# Side-chain swaps in a nanobody against a stress-response A/B barrel protein

The target was a stress-response A/B barrel domain-containing protein from Rhodospirillales: MAKIAHIVLLGWTAAATDAQQQTCADALAALVGRIPGLVSYSGGPQMSPEPAGSGIDFGFTMIFADAAARDAYLPHPEHQRVIHEAIAPILRTVQVLDYALAD

The binder started as this nanobody (VHH): QVQLVESGGGSVQAGGSLRLSCAASGQTFPPLFYGWFRQAPGKEREGVAALISNGASTYYADSVKGRFTVSLDNAKNTVYLQMNSLKPEDTALYYCAAVSYLPSNLLRPSNMAYWGQGTQVTVSA

Modelled complex:
């Protein structure tokens, strides 16, 4: 079964504080070990020198053991808690890309 | 589980207005994203408008920009679609939909987890 890369790009509201942004980053990272089949997490704030105007302030990548693990994560209660308590209060935009890792 | 019930459909002449409502209920976590979709006879279901429940962003299909407005009353857990300057091409069954996780595209039907039963909108020439 192919592993799944789940990539999420987030834009924050103008009112989002540094503390709220850090809380969101910490809450996402803490999902590792709470979500079955979530193999790894990497994420951080935008630091690209490339052209502005993208509206992307934070990005992360999660690796799932397989598509079934990714599918179970989407509605998972711990994921839902992070969405509603940490992400939703400061969320302006979101983009998601999922792809299978080869082999 | 989320339950969605649409209302406000009907028949109007071209140039008229209608306001659709979608009452949401029955969830521990309210949906983060709501969308309006439509399906005309013989066509695929398509996204019309969507919003993030915190009020920060709204999204529209090009065919309805400037004519339709999506909004949310969080106190009533009700999503609205104000449809102005209606055209015969807007005739369709309109669905309310929602998802509680981060979707890849808010106007793509496959990204939604919960659906209402639909309300008919008919626009005569």
């Amino acid at each position: 079964m192919a592993k799944i890369a789940h990539i999420v790009l987030l834009g924050w509201t103008a009112a989002a504080t540094d503390a709220q942004q850090q809380t969101c980053a910490d809450a996402l990272a803490a999902l590792v070990g709470r979500i079955p089949g979530l193999v790894s997490y990497s994420g951080g704030p935008q630091m690209s020198p490339e052209p502005a105007g993208s509206g992307i302030d934070f990005g992360f990548t999660m690796i799932f053991a397989d598509a079934a693990a990714r599918d179970a994560y989407l509605p998972h209660p711990e994921h839902q808690r992070v969405i509603h308590e940490a992400i939703a209060p400061i969320l302006r935009t979101v983009q998601v890309l999922d792809y299978a890792l080869a082999d | 589980q989320v339950q969605l019930v649409e209302s406000g459909g009907g028949s109007v002449q071209a140039g008229g207005s209608l306001r659709l409502s979608c009452a949401a209920s029955g969830q521990t976590f309210p949906p983060l994203f709501y969308g309006w979709f439509r399906q005309a006879p013989g066509k695929e279901r398509e996204g019309v408008a969507a919003l993030i429940s915190n009020g920060a962003s709204t999204y529209y299909a090009d065919s309805v920009k400037g004519r339709f407005t999506v909004s949310l009353d969080n106190a009533k857990n009700t999503v609205y679609l104000q449809m102005n300057s209606l055209k015969p091409e807007d005739t369709a069954l309109y669905y309310c939909a929602a998802v509680s996780y981060l979707p890849s595209n808010l106007l793509r039907p496959s990204n939604m987890a919960y659906w209402g039963q639909g309300t008919q909108v008919t626009v005569s020439a």

The site combined a helical stretch of the target (Leu74 to Ile87), the following loop (Ala88 to Leu91) and strand residues including Val8, Leu10 and Arg92 to Val96. Numbering is sequential along each chain, with no antibody scheme.

At the start, the binder's CDR1 loop set Phe29, Pro30 and Leu32 along the helical stretch, with Phe33 against target Leu91 and Val94. In CDR2, Ile52 lay against target Leu91 and Arg92, while Asn54 and Ser57 hydrogen-bonded to the target backbone. CDR3 reached target Leu74, Gln80, Val94 and Val96.

All structures and binding effects described here were computed, and none was measured. Each variant was built on the best design so far, called the parent, and compared with it.

## 1. S57T + A113V

The predicted effect of S57T + A113V was positive, and this variant became the parent. Binder Thr57 kept serine's hydrogen bond to the backbone of target Arg92, while position 113 in CDR3 had no lasting target contact before or after. Binder Phe29 lost contact with target Arg81. These contacts do not explain the gain, and neither swap can be credited alone.

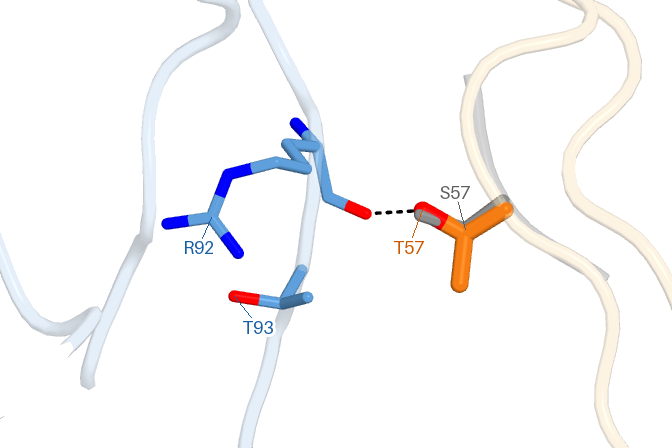
S57T is shown near target Arg92 and Thr93, with the old side chain gray, the new one orange and target residues blue. Here and below, any dashes link polar atoms that lie close in one sampled model; some don't hold up in repeat predictions, and the text doesn't count them.

## 2. P30N

P30N gave a poorer predicted binder. In CDR1, Pro30 had only grazed target His84, whereas asparagine lay against it and hydrogen-bonded to it through backbone and side chain. Binder Leu32 and Ile52 also gained contacts, but Phe29 lost target His84 and Phe33 lost target Leu91. Proline's rigid ring may have helped shape the loop, a role that extra hydrogen bonds would not replace.

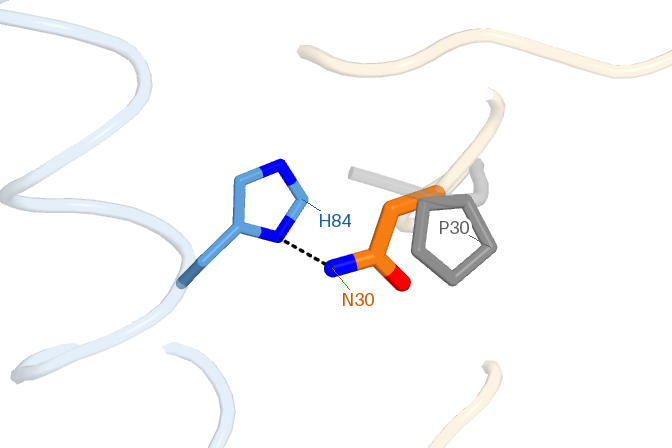
P30N is shown beside target His84.

## 3. N54H

With N54H, predicted binding was weaker. Asn54 in CDR2 had hydrogen-bonded to the backbone of target Ala88 and Leu91, but histidine rested against target Pro89 instead. Binder Thr57 also lost its bond to the target Arg92 backbone. The compact amide probably matched this loop's exposed backbone better than a ring could.

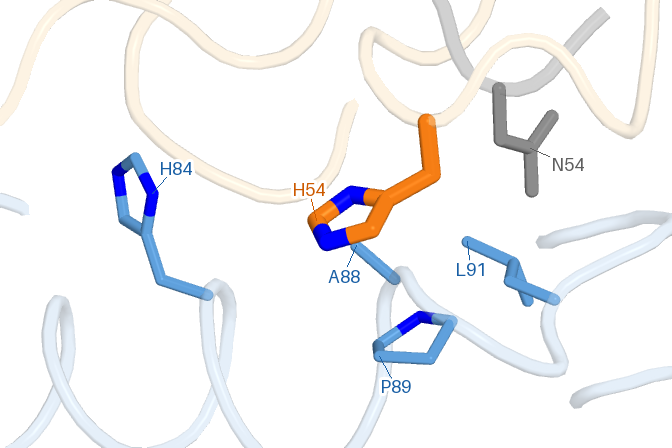
N54H is shown with target His84, Ala88, Pro89 and Leu91.

## 4. L102Y

The L102Y variant was far inferior by the score. Leu102 in CDR3 had touched target Val94, and tyrosine reached Val8, Ile83 and Ile87 as well. Meanwhile, binder Phe33 lost target Leu91 and binder Ser104 lost target Val96. A larger ring with a polar tip may have fitted this hydrophobic patch only by displacing its neighbors.

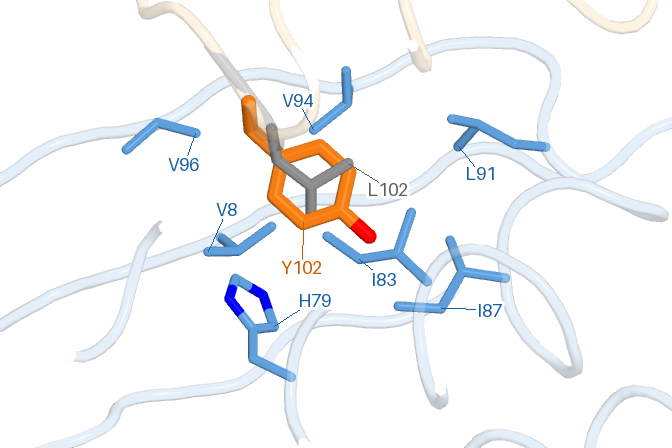
L102Y is shown among target residues including Val8, Ile83, Ile87 and Val94.

## 5. S104M

S104M had a negative predicted effect. Serine and methionine at this CDR3 position each lay against target Val96, so the longer chain found no new partner. Binder Phe29 regained target Arg81, but Phe33 parted from target Leu91. Extra hydrophobic bulk appeared to be of little use beside this strand.

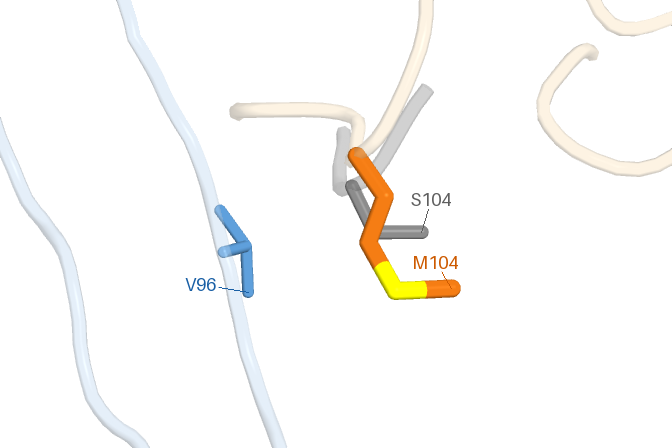
S104M is shown next to target Val96.

## 6. L32I

L32I produced a better predicted binder and was carried forward with S57T + A113V. Leu32 in CDR1 had contacted target Ala88, and isoleucine kept that contact while adding Ile83. Binder Phe29 also recovered target Arg81. Moving the branch closer to the backbone preserved size and hydrophobicity, so the gain plausibly came from a better shape match to the helix.

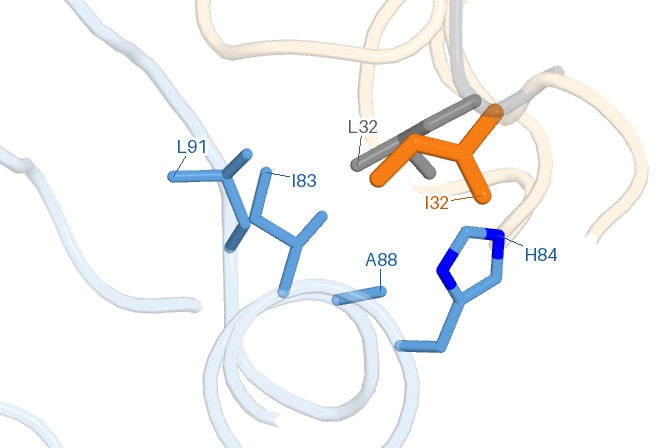
L32I is shown with target Ile83, His84, Ala88 and Leu91.

## 7. Y101D

Predicted binding was much weaker after Y101D. In CDR3, aspartate retained tyrosine's contact with target Leu74 and added a hydrogen bond to target Gln80. However, the backbone of binder Ser100 lost its own bond to Gln80, and binder Ser104 lost the bond it made in this parent to the target Val96 backbone. A short, charged group was probably a poor substitute for a broad ring beside a leucine.

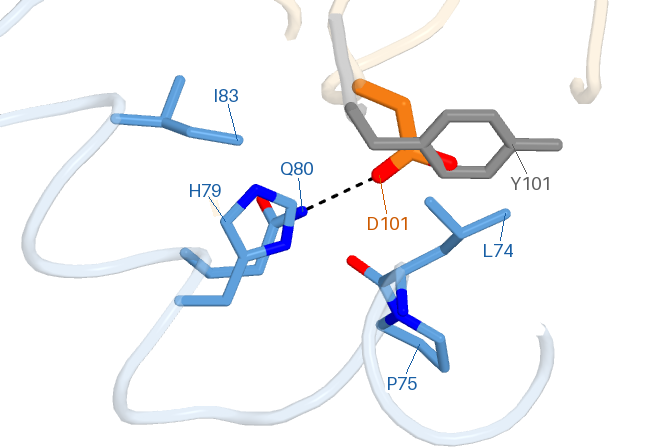
Y101D is shown with target Leu74, Pro75, His79, Gln80 and Ile83.

## 8. S104L

S104L made a much poorer predicted binder. The parent's Ser104 touched target Val96 and hydrogen-bonded to its backbone, and leucine kept the contact without the bond. New contacts from binder Pro30 and Phe33 did not compensate. Together with S104M, this suggested that a small polar residue suited the position better than a large hydrophobic one.

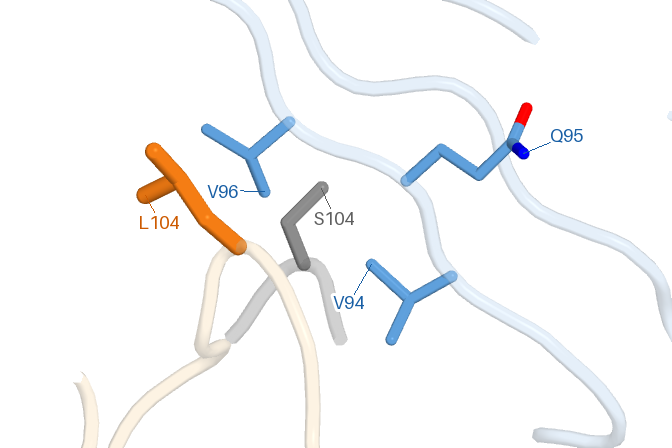
S104L is shown alongside target Val94, Gln95 and Val96.

## 9. L102W

For L102W, the predicted effect was strongly negative. Binder Leu102 had nestled against target Ile83 and Ile87 in this parent. The variant could not be placed reliably on the target, so its contacts could not be interpreted. Tryptophan may simply have been too large, in keeping with the tyrosine result.

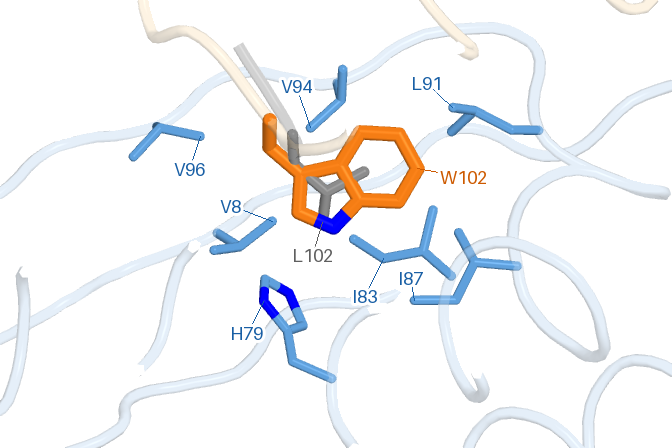
L102W is shown among target residues including Val8, Ile83, Ile87 and Val94.

## 10. F33V

F33V left the design far inferior by the score. Phe33 in CDR1 had leaned against target Leu91, whereas valine made no persistent contact. Binder Leu102 lost target Ile87, and the hydrogen bond from binder Thr57 shifted from the backbone of target Arg92 to that of Leu91. Valine was hydrophobic but apparently too short to span the gap.

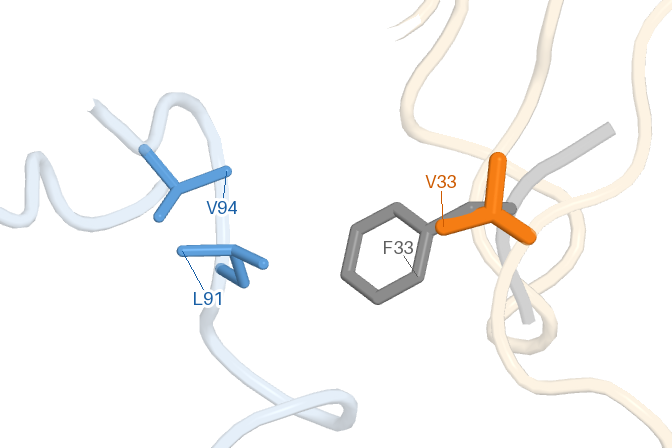
F33V is shown with target Leu91 and Val94.

## 11. P30S

The P30S swap weakened predicted binding. In this parent the backbone of binder Pro30 hydrogen-bonded to target His84, which serine only brushed. Farther away, binder Leu102 lost target Ile83, and Ser104 lost its bond to the target Val96 backbone. As with asparagine, a more flexible CDR1 was a possible cause.

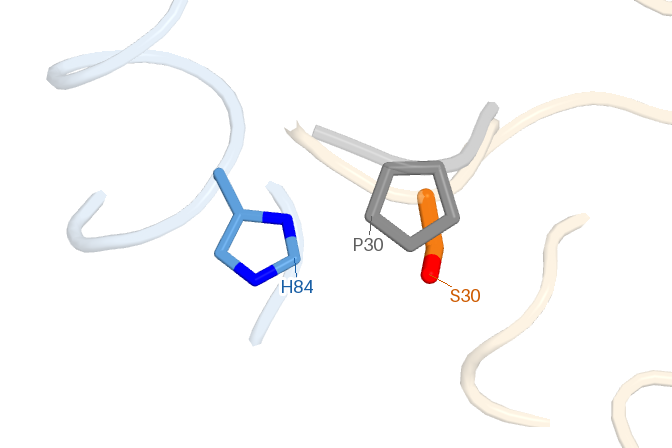
P30S is shown beside target His84.

## 12. F33H + Y101F

Combining F33H + Y101F gave a far poorer predicted binder. The parent's Phe33 and Tyr101 had met target Leu91 and Leu74, respectively, but no trustworthy arrangement emerged for the variant. One swap made a ring more polar and the other removed a hydroxyl, and their effects could not be separated.

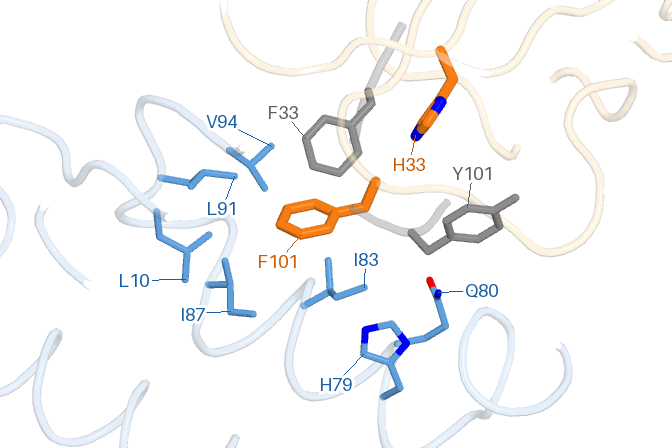
F33H + Y101F is shown with target residues including His79, Gln80, Leu91 and Val94.

## 13. Y101I + P103F

Y101I + P103F was inferior to the parent by the score. In CDR3, Ile101 still met target Leu74, and Phe103 skimmed target Val94 and Val96 just as proline had. Binder Ser104 gained target Gln95, while Ile32 lost target Ala88. These modest shifts did not clearly explain the decline or assign it to either swap.

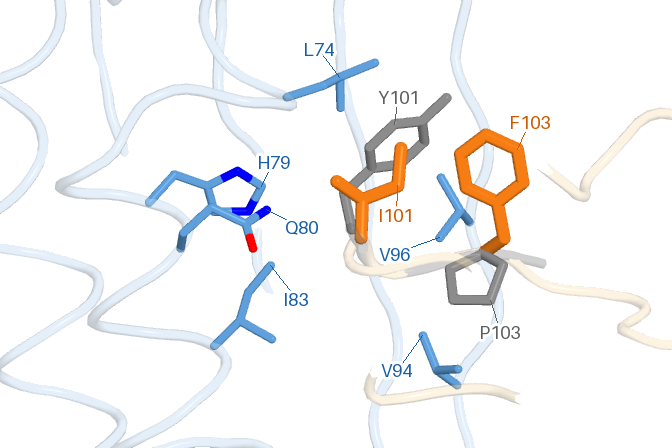
Y101I + P103F is shown with target residues including Leu74, Gln80, Val94 and Val96.

## 14. N54M

N54M had a large negative predicted effect. Binder Met54 lay against target Ala88, but asparagine's hydrogen bonds to the Ala88 and Leu91 backbone were gone. Binder Tyr59 gained a bond to the target Arg92 backbone, while CDR3 lost its contact with target Ile83 and its bond to Val96. As with histidine, surface contact seemed unable to replace bonding to the target loop.

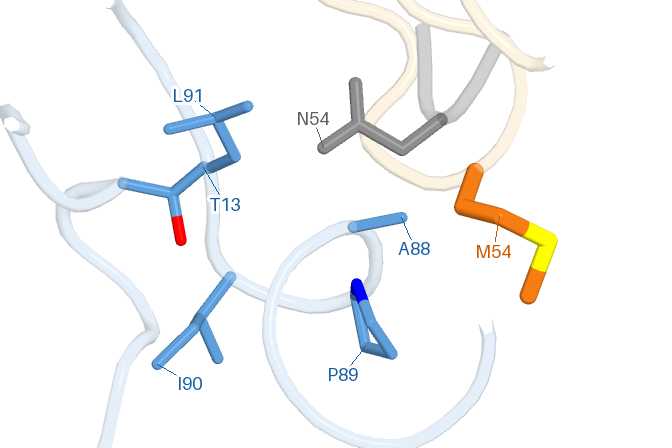
N54M is shown with target Thr13, Ala88, Pro89, Ile90 and Leu91.

## 15. L102F

With L102F, predicted binding was far weaker. Binder Phe102 kept leucine's contact with target Ile87, gave up Ile83 and reached Val8, Leu10 and Val94. Binder Ser104 lost its bond to the target Val96 backbone. Because phenylalanine lacks tyrosine's hydroxyl, bulk or shape was the likeliest problem shared by all the aromatic swaps here.

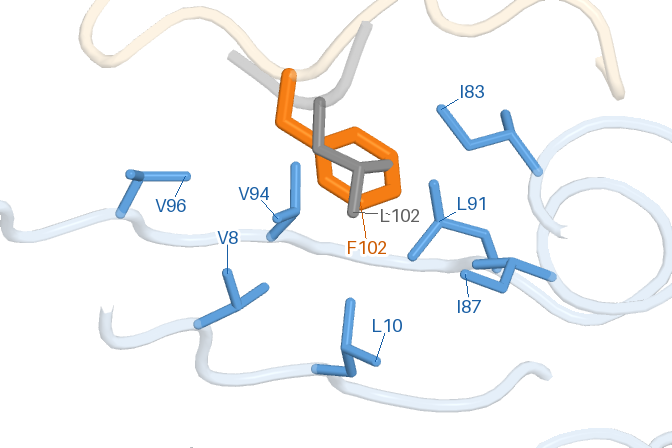
L102F is shown among target residues including Val8, Leu10, Ile83, Ile87 and Val94.

## 16. P103R

P103R was superior by the score and became the new parent. Like proline, Arg103 in CDR3 made only glancing contact with target Val94 and Val96. Elsewhere, binder Phe33 gained target Val94 and Ile52 gained target Arg92, while binder Ile32 lost target Ala88 and Leu102 lost target Ile83. Arginine's own contacts did not explain the benefit, which may have come from a change in how the loops settled.

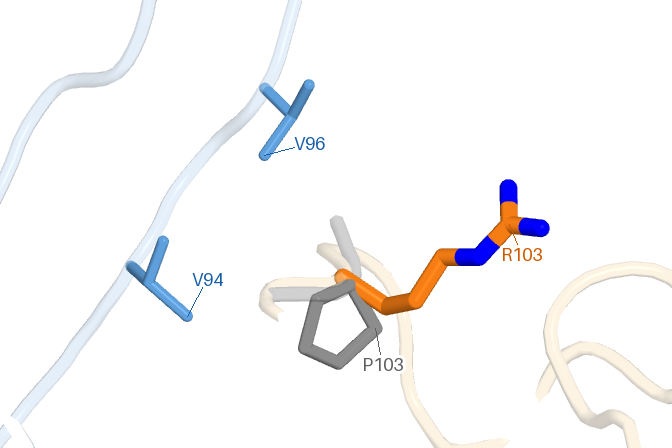
P103R is shown near target Val94 and Val96.

## 17. P30S + N54S

The predicted effect of P30S + N54S was negative. Binder Ser30 preserved the backbone hydrogen bond to target His84, while Ser54 bonded to the backbone of target Leu91 but no longer to Ala88. Binder Ala56 replaced Ile52 against target Arg92. Serine may have been too short to bridge the target loop, but P30S had been unfavorable alone, so the loss could not be pinned on N54S.

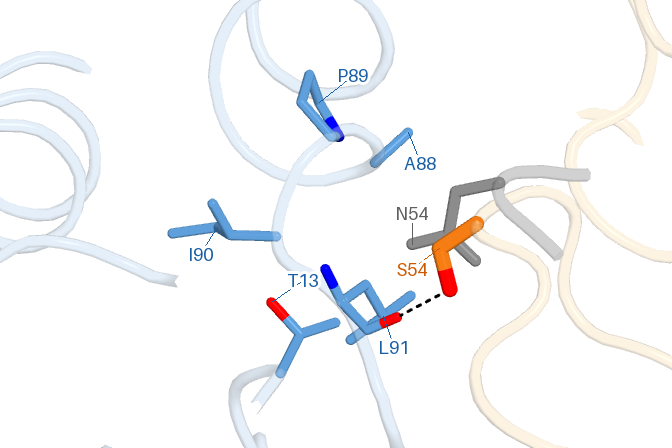
N54S is shown with target Thr13, Ala88, Pro89, Ile90 and Leu91.

## The final design and what the target favors

The best design was variant 16, carrying L32I + S57T + P103R + A113V: QVQLVESGGGSVQAGGSLRLSCAASGQTFPPIFYGWFRQAPGKEREGVAALISNGATTYYADSVKGRFTVSLDNAKNTVYLQMNSLKPEDTALYYCAAVSYLRSNLLRPSNMVYWGQGTQVTVSA

It was a far better predicted binder than the starting nanobody, and its interface was modelled with confidence.

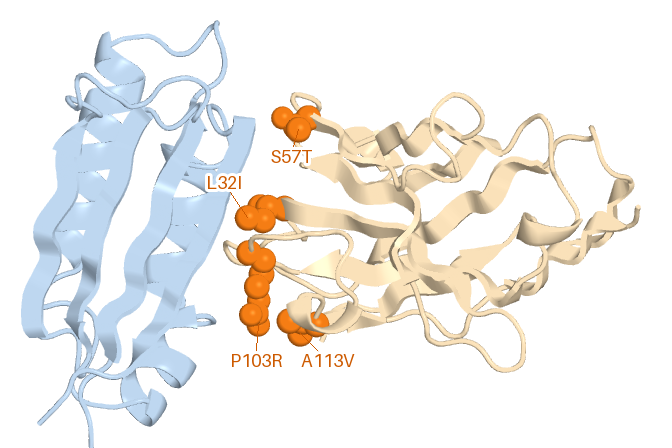
The whole final complex is shown with the target pale blue, the binder pale orange and side chains that differ from the start as orange spheres.

The predictions favored closely fitted hydrophobic side chains across the target's helical stretch and adjoining strand. In the final CDR1, Phe29 lay along target Gln80, Arg81 and His84, although it was never varied. Proline was preferred at binder position 30, isoleucine at 32 against target Ile83 and His84, and phenylalanine at 33 to reach target Leu91 and Val94. In CDR3, they favored Tyr101 beside target Leu74 and Leu102 against target Ile87 and Val94, with the Ser100 backbone bonded to target Gln80. Arginine was preferred to proline at 103, for reasons that remained unclear.

Along the target's exposed backbone, the predictions favored compact polar residues. Binder Asn54 bridged target Ala88 and Leu91, and binder Ser104 sat beside the strand, ending against target Gln95. Binder Thr57 bonded to the target Arg92 backbone, though its benefit was never separated from that of Val113.

The swaps to avoid, by these predictions, were aromatic rings at binder position 102, a short side chain at 33, aspartate at 101, bulky hydrophobic residues at 104 and the tested replacements for Pro30 and Asn54. Several of these added contacts yet weakened predicted binding, which suggests that fit and existing hydrogen bonds mattered more than touching more of the target.